# Tuning an antibody against RimM

The target is the PRC barrel domain of ribosome maturation factor RimM from Parvibaculum lavamentivorans.

Target sequence: EEGWYYADLIGLRAVGLDGRDYGRIAGVENFGAGDLLEIAPAEGGQTVLMGFTDENVPEVDIAGGRVVIDPPAGT

Starting antibody Fv, numbered sequentially along each chain: VH: QVQLVQSGAEVKKPGASVKVSCKASGYTSTSRLLNWMRQAPGQGLEWMGWILLTKGKPTYADKFQGRVTFTLDTSISTAYMELSRLRSDDTAVYYCARFNLLGGSGLAYWGQGTLVTVSS VL: DVVMTQSPLSLPVTLGQPASISCRSSQSLLLNNGNSSLHWYLQKPGQSPQLLIYLASNRASGVPDRFSGSGSGTDFTLKISRVEAEDVGVYYCMQYLELPYTFGQGTKLEIK

A model of the two together, with the target as the first chain:
């Protein structure tokens, strides 16, 4: 299975297009309908799931410790 | 190889607007953000903002908010930067640039620059 | 905004001699993984900027090994071990940590 590339994402900062801090990548899941990115807020609480697509995740910077995200509208 | 080709030099009067194009060709693997910078003659670079190429969604640096607009025409792989109410201190070379995720970090792909001269 | 300060602003150098350029940030650029989000660019006369060093110390593809970067946090240095004629231009440091991304004022390297 494709584990190497997704393991590099764990722990990266998730930062919005405007610089908002969404927390850190907690995992990448696939439930048969495509990959989902799981983001754990810095304050704790419920994680956020979003599709791991070019539209939702426009930039991945593993060495720079960060991904840029644009979550779909409506949580 | 990614190439960014920009429109040609412009001469404008104060109060006018200018629209600079940036056409992408070639392949880019990992970033869908297009950055815009400018550089006044003999001076340093300023980041103006970026646009998400998949959605046409811009973010502007506070300094340029209200005067700059980023747009896209995806049918011809071209992004635009329009700066309105031009002043003489807007005279600068304007650049588009993209992030490099293959083998590194940082803005690795730059357009050739577009000189905009604002004079009365 | 993060302020990036370079010194010197003008750097005349004899061919074959070393050169050193300093960059300081107004806040730490240190990342949790130990890297610093600091990049160096060279703008040769009449050209667009080209990436030289990413994350403080890593040479970009095609950059000669006479260029090296060092530093962490707030203080960074670009060194050229033996300056060649093709190294003439303006060198910029850039932080890529916080919006808006910001550049140093530039260091103009000239052959004297």
């Amino acid at each position: 299975e494709e584990g190497w590339y997704y393991a590099d994402l764990i722990g990266l900062r998730a930062v919005g297009l405007d610089g908002r801090d969404y927390g850190r990548i907690a995992g990448v899941e696939n439930f048969g309908a495509g990959d989902l990115l799981e983001i754990a807020p810095a304050e704790g609480g419920q994680t956020v799931l979003m599709g791991f697509t070019d539209e939702n995740v426009p930039e991945v910077d593993i060495a720079g410790g960060r991904v840029v995200i644009d979550p779909p509208a409506g949580t | 190889q990614v190439q960014l080709v920009q429109s040609g030099a412009e001469v404008k009067k104060p109060g006018a607007s200018v629209k600079v194009s940036c056409k992408a060709s070639g392949y880019t693997s990992t970033s869908r953000l297009l950055n815009w910078m400018r550089q006044a003659p003999g001076q340093g670079l300023e980041w103006m903002g970026w646009i998400l190429l998949t959605k046409g969604k811009p973010t502007y640096a506070d300094k340029f908010q209200g005067r700059v607009t980023f747009t896209l025409d995806t049918s011809i792989s071209t992004a635009y930067m329009e700066l309105s109410r031009l002043r003489s201190d807007d005279t600068a070379v304007y650049y588009c640039a993209r992030f490099n995720l293959l083998g590194g970090s940082g803005l690795a792909y730059w357009g050739q620059g577009t000189l905009v001269t604002v004079s009365s | 905004d993060v302020v990036m300060t370079q010194s010197p602003l003008s750097l005349p150098v004899t061919l074959g001699q070393p050169a050193s350029i300093s960059c300081r940030s107004s806040q730490s650029l240190l990342l949790n993984n130990g890297n610093s989000s600091l990049h160096w660019y060279l703008q040769k006369p009449g050209q667009s900027p080209q990436l030289l060093i990413y994350l403080a110390s890593n040479r970009a593809s095609g950059v000669p090994d006479r260029f090296s970067g060092s530093g962490s946090g707030t203080d960074f240095t670009l060194k050229i071990s033996r300056v060649e004629a093709e190294d003439v231009g303006v060198y910029y440091c850039m932080q890529y940590l916080e919006l808006p991304y910001t550049f140093g004022q530039g260091t103009k390297l000239e052959i004297k």

All structures and outcomes here are computed predictions, untested by experiment.

## Trial 1

Q: Could VH L101->K + VH S105->N boost affinity? VH L101 rests against target V60 and D61, and VH S105 hydrogen-bonds to that aspartate.

A: No, predicted binding slips slightly. The lysine shifts to target E2 and the asparagine finds no steady partner. Losing the original contacts, along with those between VH S31 and target E59, may contribute.

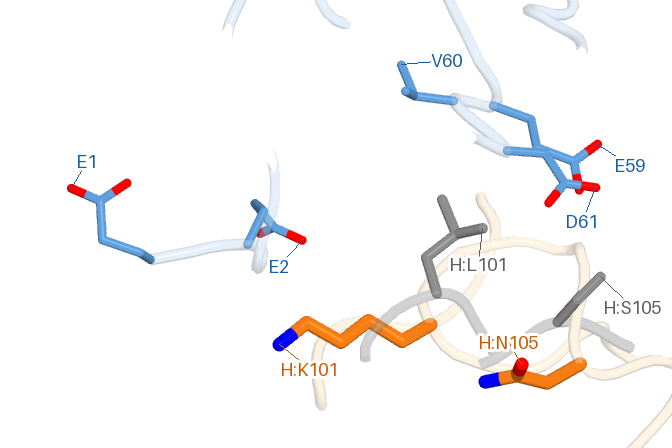
VH L101->K + VH S105->N near target E2, V60 and D61, with old side chains gray, new ones orange and target residues blue. The close-ups each come from a single predicted structure, whose polar contacts are dashed; the discussion ignores those that don't recur across predictions.

## Trial 2

Q: Is VH T54->A + VH L101->S + VL Y96->R worth pursuing? The threonine touches target E55, the leucine target V60 and D61, and the tyrosine target E59 and R66.

A: Not for binding, which is predicted to stay level. Alanine keeps its contact and serine hydrogen-bonds to target E2. Arginine forms salt bridges with target E59 and D61, but repulsion from target R66 may offset them.

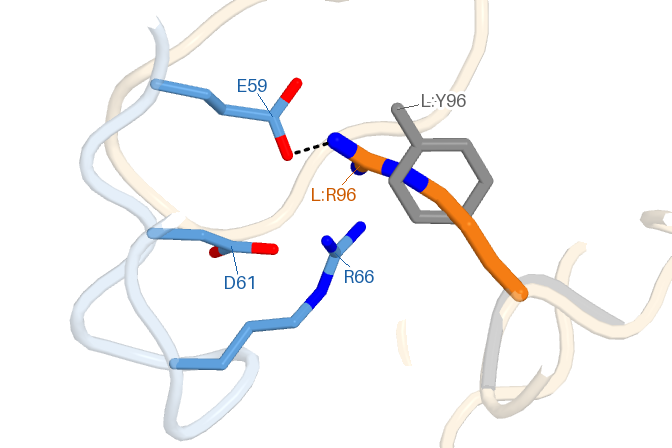
VL Y96->R beside target E59, D61 and R66.

## Trial 3

Q: Does VH L33->T + VH F99->M + VH L101->Y make the binder stick better? VH L33 lies against target P58, E59 and V68, while the other two cover target E59 through D61.

A: No, predicted binding is far worse. No reliable bound arrangement emerges, so contacts cannot show which mutation is responsible.

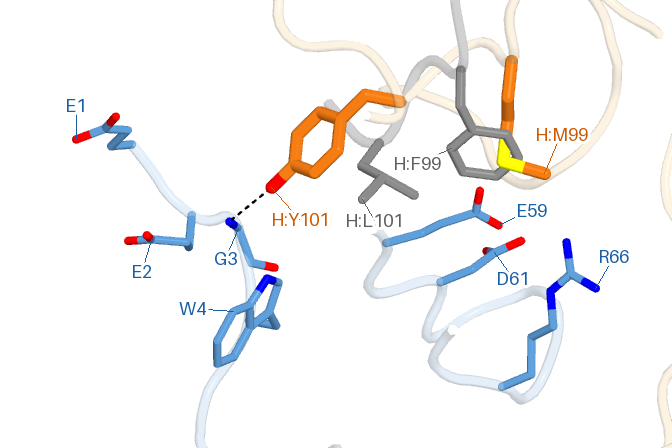
VH F99->M + VH L101->Y with target W4, E59 and D61.

## Trial 4

Q: Could VL L55->Q + VL Y96->S + VL Y101->Q strengthen binding? The leucine touches target A63 and G64, and the tyrosines hydrogen-bond to target E59 and R66, respectively.

A: No, computed binding barely moves. VL Q55 hydrogen-bonds to the target A63 backbone, and the VL S96 backbone to target R66, which VL Q101 only grazes. The new bonds may balance those lost.

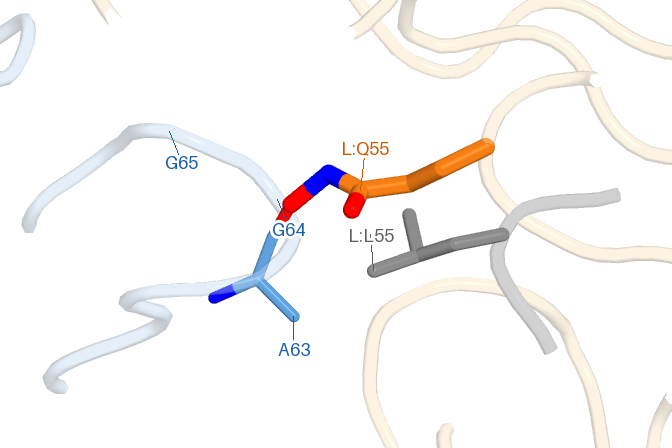
VL L55->Q beside target A63, G64 and G65.

## Trial 5

Q: Is VH G56->R + VH F99->M + VH L101->S worth keeping? The glycine has no steady target contact, while the other two cover target E59 through D61.

A: Not for binding, which is modelled as about the same. Arginine finds no partner and serine only brushes target V60. Methionine preserves packing against target E59 and D61, suggesting that an aromatic ring is optional here.

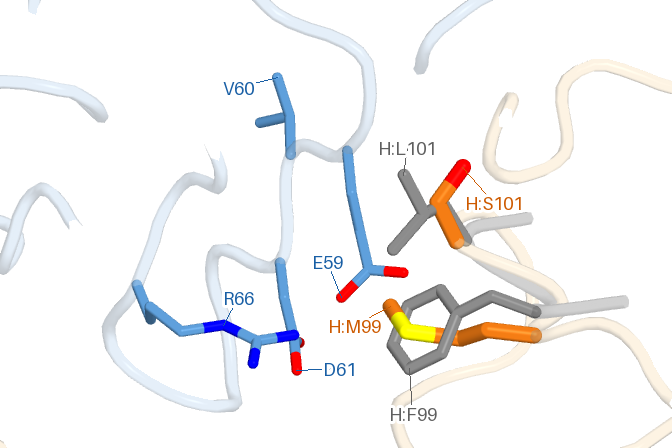
VH F99->M + VH L101->S near target E59, V60 and D61.

## Trial 6

Q: Does VH K57->Y + VH F99->M + VH L101->E tighten the grip? VH K57 touches target L17 and forms a salt bridge with target D70. The other two sit over target E59 through D61.

A: No, predicted binding stays roughly where it was. Tyrosine and methionine keep their predecessors' neighbours, and glutamate skims target E2. The lost salt bridge may be dispensable, or offset by a new one between VH K55 and target E55.

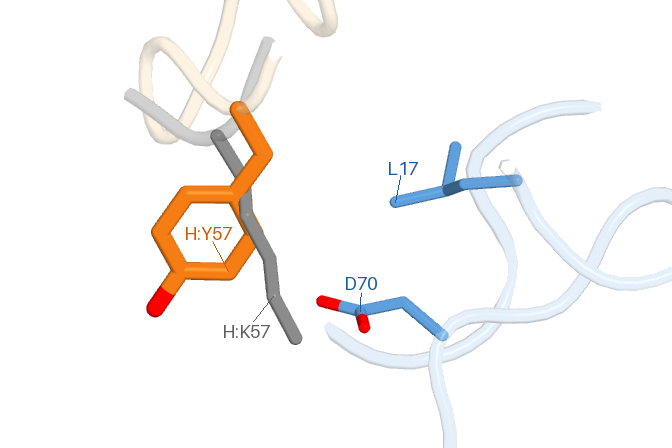
VH K57->Y beside target L17 and D70.

## Trial 7

Q: Could VH S31->L + VH K57->Y + VH F99->M raise affinity? The serine hydrogen-bonds to target E59, the lysine meets target L17 and D70, and the phenylalanine meets target E59 and D61.

A: No, predicted binding falls sharply, leaving no trustworthy pose. Trial 6 tolerates the latter two mutations, albeit alongside another, so suspicion falls on VH S31->L. Leucine may be too bulky for that spot.

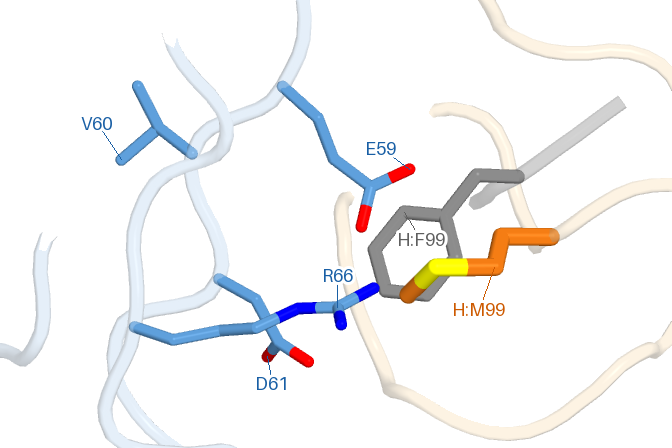
VH F99->M with target E59, D61 and R66.

## Trial 8

Q: Is VL N32->E + VL L55->T + VL Y96->N worth pursuing? The asparagine grazes target R24, the leucine touches target A63 and G64, and the tyrosine contacts target E59 and R66.

A: Not for binding, which is expected to hold steady. Glutamate forms a salt bridge with target R24, threonine retains target A63, and the VL N96 backbone bonds to target R66. Lost hydrogen bonds to target E59 may cancel any gain.

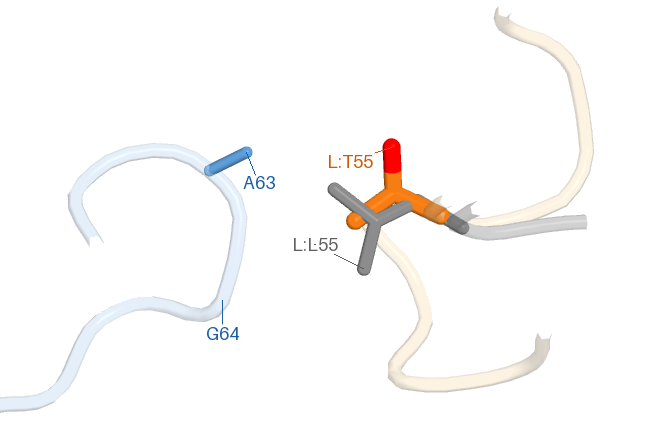
VL L55->T beside target A63 and G64.

## Trial 9

Q: Does VH L53->I + VH L107->F help the binder stick? Neither leucine steadily touches the target.

A: No, predicted binding is essentially unchanged, plausibly because neither replacement engages the target. The starting design remains the best design so far.

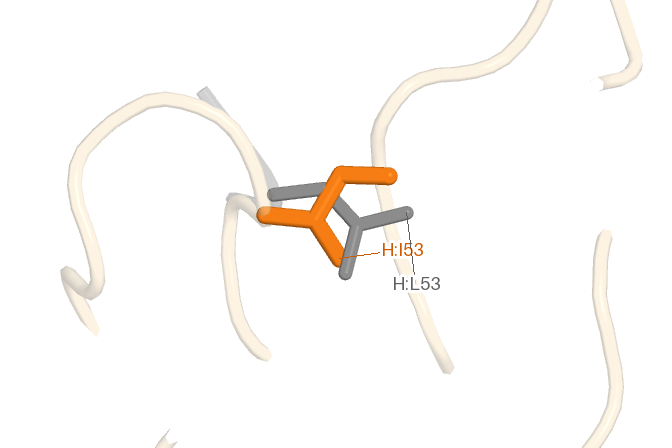
VH L53->I, with no target residue close enough to draw.

## Trial 10

Q: Could VH T30->Q + VH W50->V + VL Y101->E boost affinity? VH T30 has no steady partner. VH W50 lies against target L17 and V68 and bonds to the former's backbone, while VL Y101 hydrogen-bonds to target R66.

A: No, computed binding is far weaker, with no dependable pose. Losing tryptophan's broad hydrophobic surface is a plausible cause, but the three effects cannot be separated.

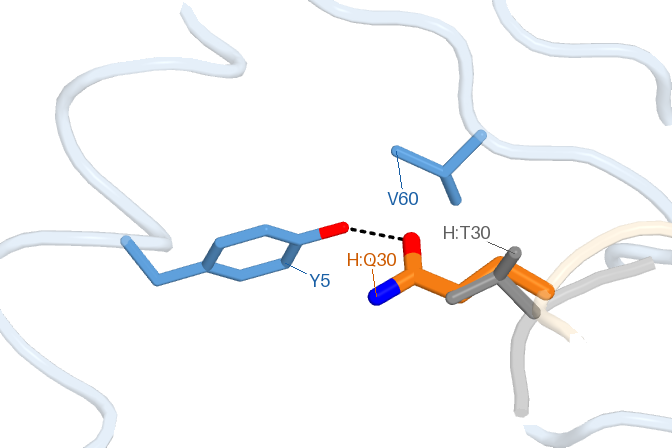
VH T30->Q with target Y5 and V60.

## Trial 11

Q: Is VH L52->N + VL L31->N + VL L97->Y worth keeping? VH L52 touches target L17, P58 and D70, VL L31 touches target G64, and VL L97 scarcely reaches target R13.

A: Yes, it is predicted to bind better and becomes the best design so far. VH N52 hydrogen-bonds to target D70 and the target E55 backbone. VL N31 bonds to target R13 and the target G64 backbone, while VL Y97 leans on target R13 and bonds to it through its own backbone. Together, they probably suit these polar groups better than leucines, whose side chains cannot hydrogen-bond.

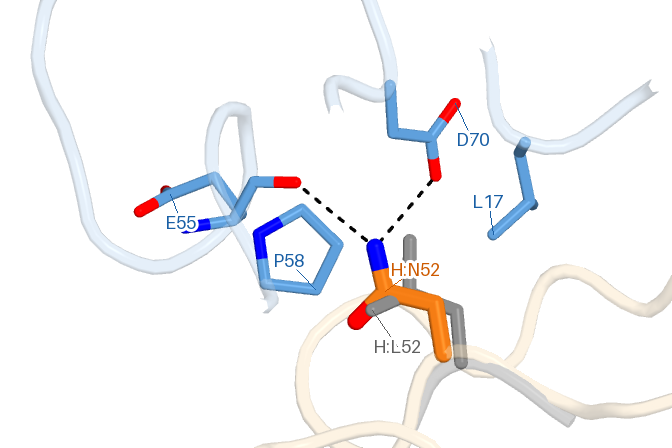
VH L52->N among target L17, E55, P58 and D70.

## Trial 12

Q: Does adding VH L107->F + VL N32->D + VL S36->T tighten the grip? VL N32 now hydrogen-bonds to target R24 and the target G11 backbone. The others lack steady target contacts.

A: Yes, predicted binding improves, and all three carry forward. Only the aspartate contacts the target, forming a salt bridge with its R24. Charge pairing may help, but a similar bridge brings no net gain in trial 8, so side-chain length or the accompanying mutations may matter.

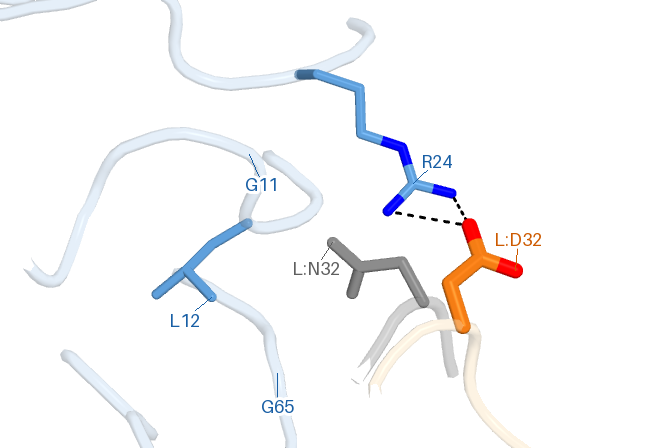
VL N32->D near target G11 and R24.

## Trial 13

Q: Could VH L34->M + VH L53->I strengthen binding? Neither leucine has a steady partner on the target.

A: Yes, predicted binding improves slightly, making this the best design so far. Neither new residue engages the target, though VL D32 gains packing against target R24. The contacts offer little explanation, and the effect may be indirect.

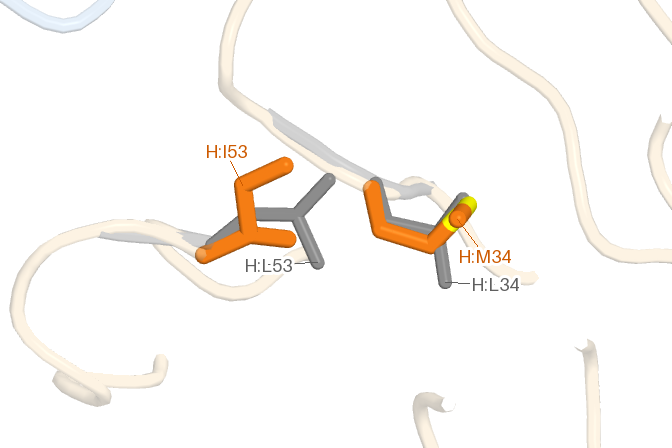
VH L34->M + VH L53->I, with no target residue close enough to draw.

## Trial 14

Q: Is VH N52->L + VH L101->Y worth pursuing? The asparagine hydrogen-bonds to target E55 and D70, and the leucine now touches target E59 and D61.

A: No, it is predicted to bind worse, and both mutations are dropped. Tyrosine settles against target E59 and V60, while the restored leucine meets target L17, P58 and D70 without hydrogen bonds. As in trial 11, this suggests a preference for asparagine at VH 52, though neither trial isolates it.

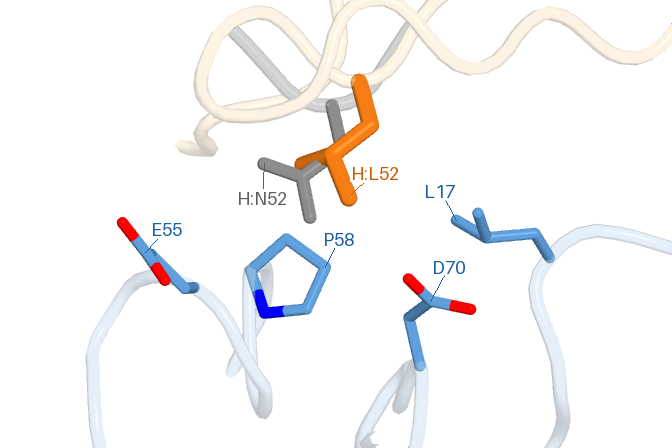
VH N52->L among target L17, E55, P58 and D70.

## What this target wants

The overall best design comes from trial 13 and is predicted to bind far better than the start. It carries VH L34->M + VH L52->N + VH L53->I + VH L107->F + VL L31->N + VL N32->D + VL S36->T + VL L97->Y.

Final sequence: VH: QVQLVQSGAEVKKPGASVKVSCKASGYTSTSRLMNWMRQAPGQGLEWMGWINITKGKPTYADKFQGRVTFTLDTSISTAYMELSRLRSDDTAVYYCARFNLLGGSGFAYWGQGTLVTVSS VL: DVVMTQSPLSLPVTLGQPASISCRSSQSLLNDNGNTSLHWYLQKPGQSPQLLIYLASNRASGVPDRFSGSGSGTDFTLKISRVEAEDVGVYYCMQYYELPYTFGQGTKLEIK

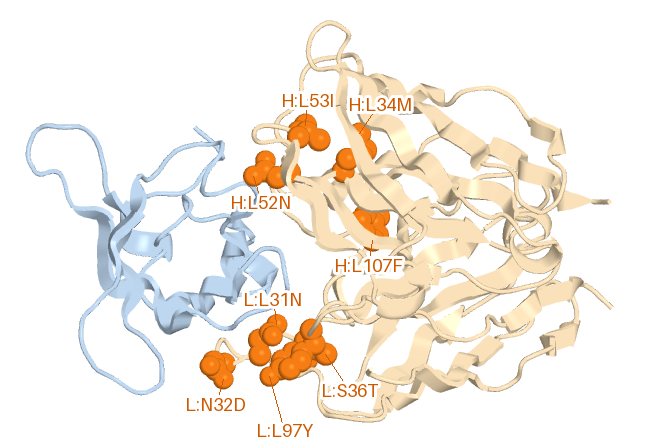
The final complex, with the target pale blue, the binder pale orange and mutated side chains as orange spheres.

The predictions favor hydrophobic packing surrounded by well-matched polar contacts. VH L33 and VH W50 cover target L17, P58 and V68, while positive VH R32 and VH K55 pair with target D54 and D70. Small, polar VH S31 meets target E59.

The favored additions, each tested only in combination, are hydrogen-bonding asparagines at VH 52 and VL 31, tyrosine at VL 97 beside target R13, and aspartate at VL 32 opposite target R24.

No variant replacing VH L101 or VL Y96 improves predicted binding. Above all, the predictions argue against adding bulk at VH S31 or shrinking VH L33 or VH W50, since each change belongs to a combination with a large computed loss.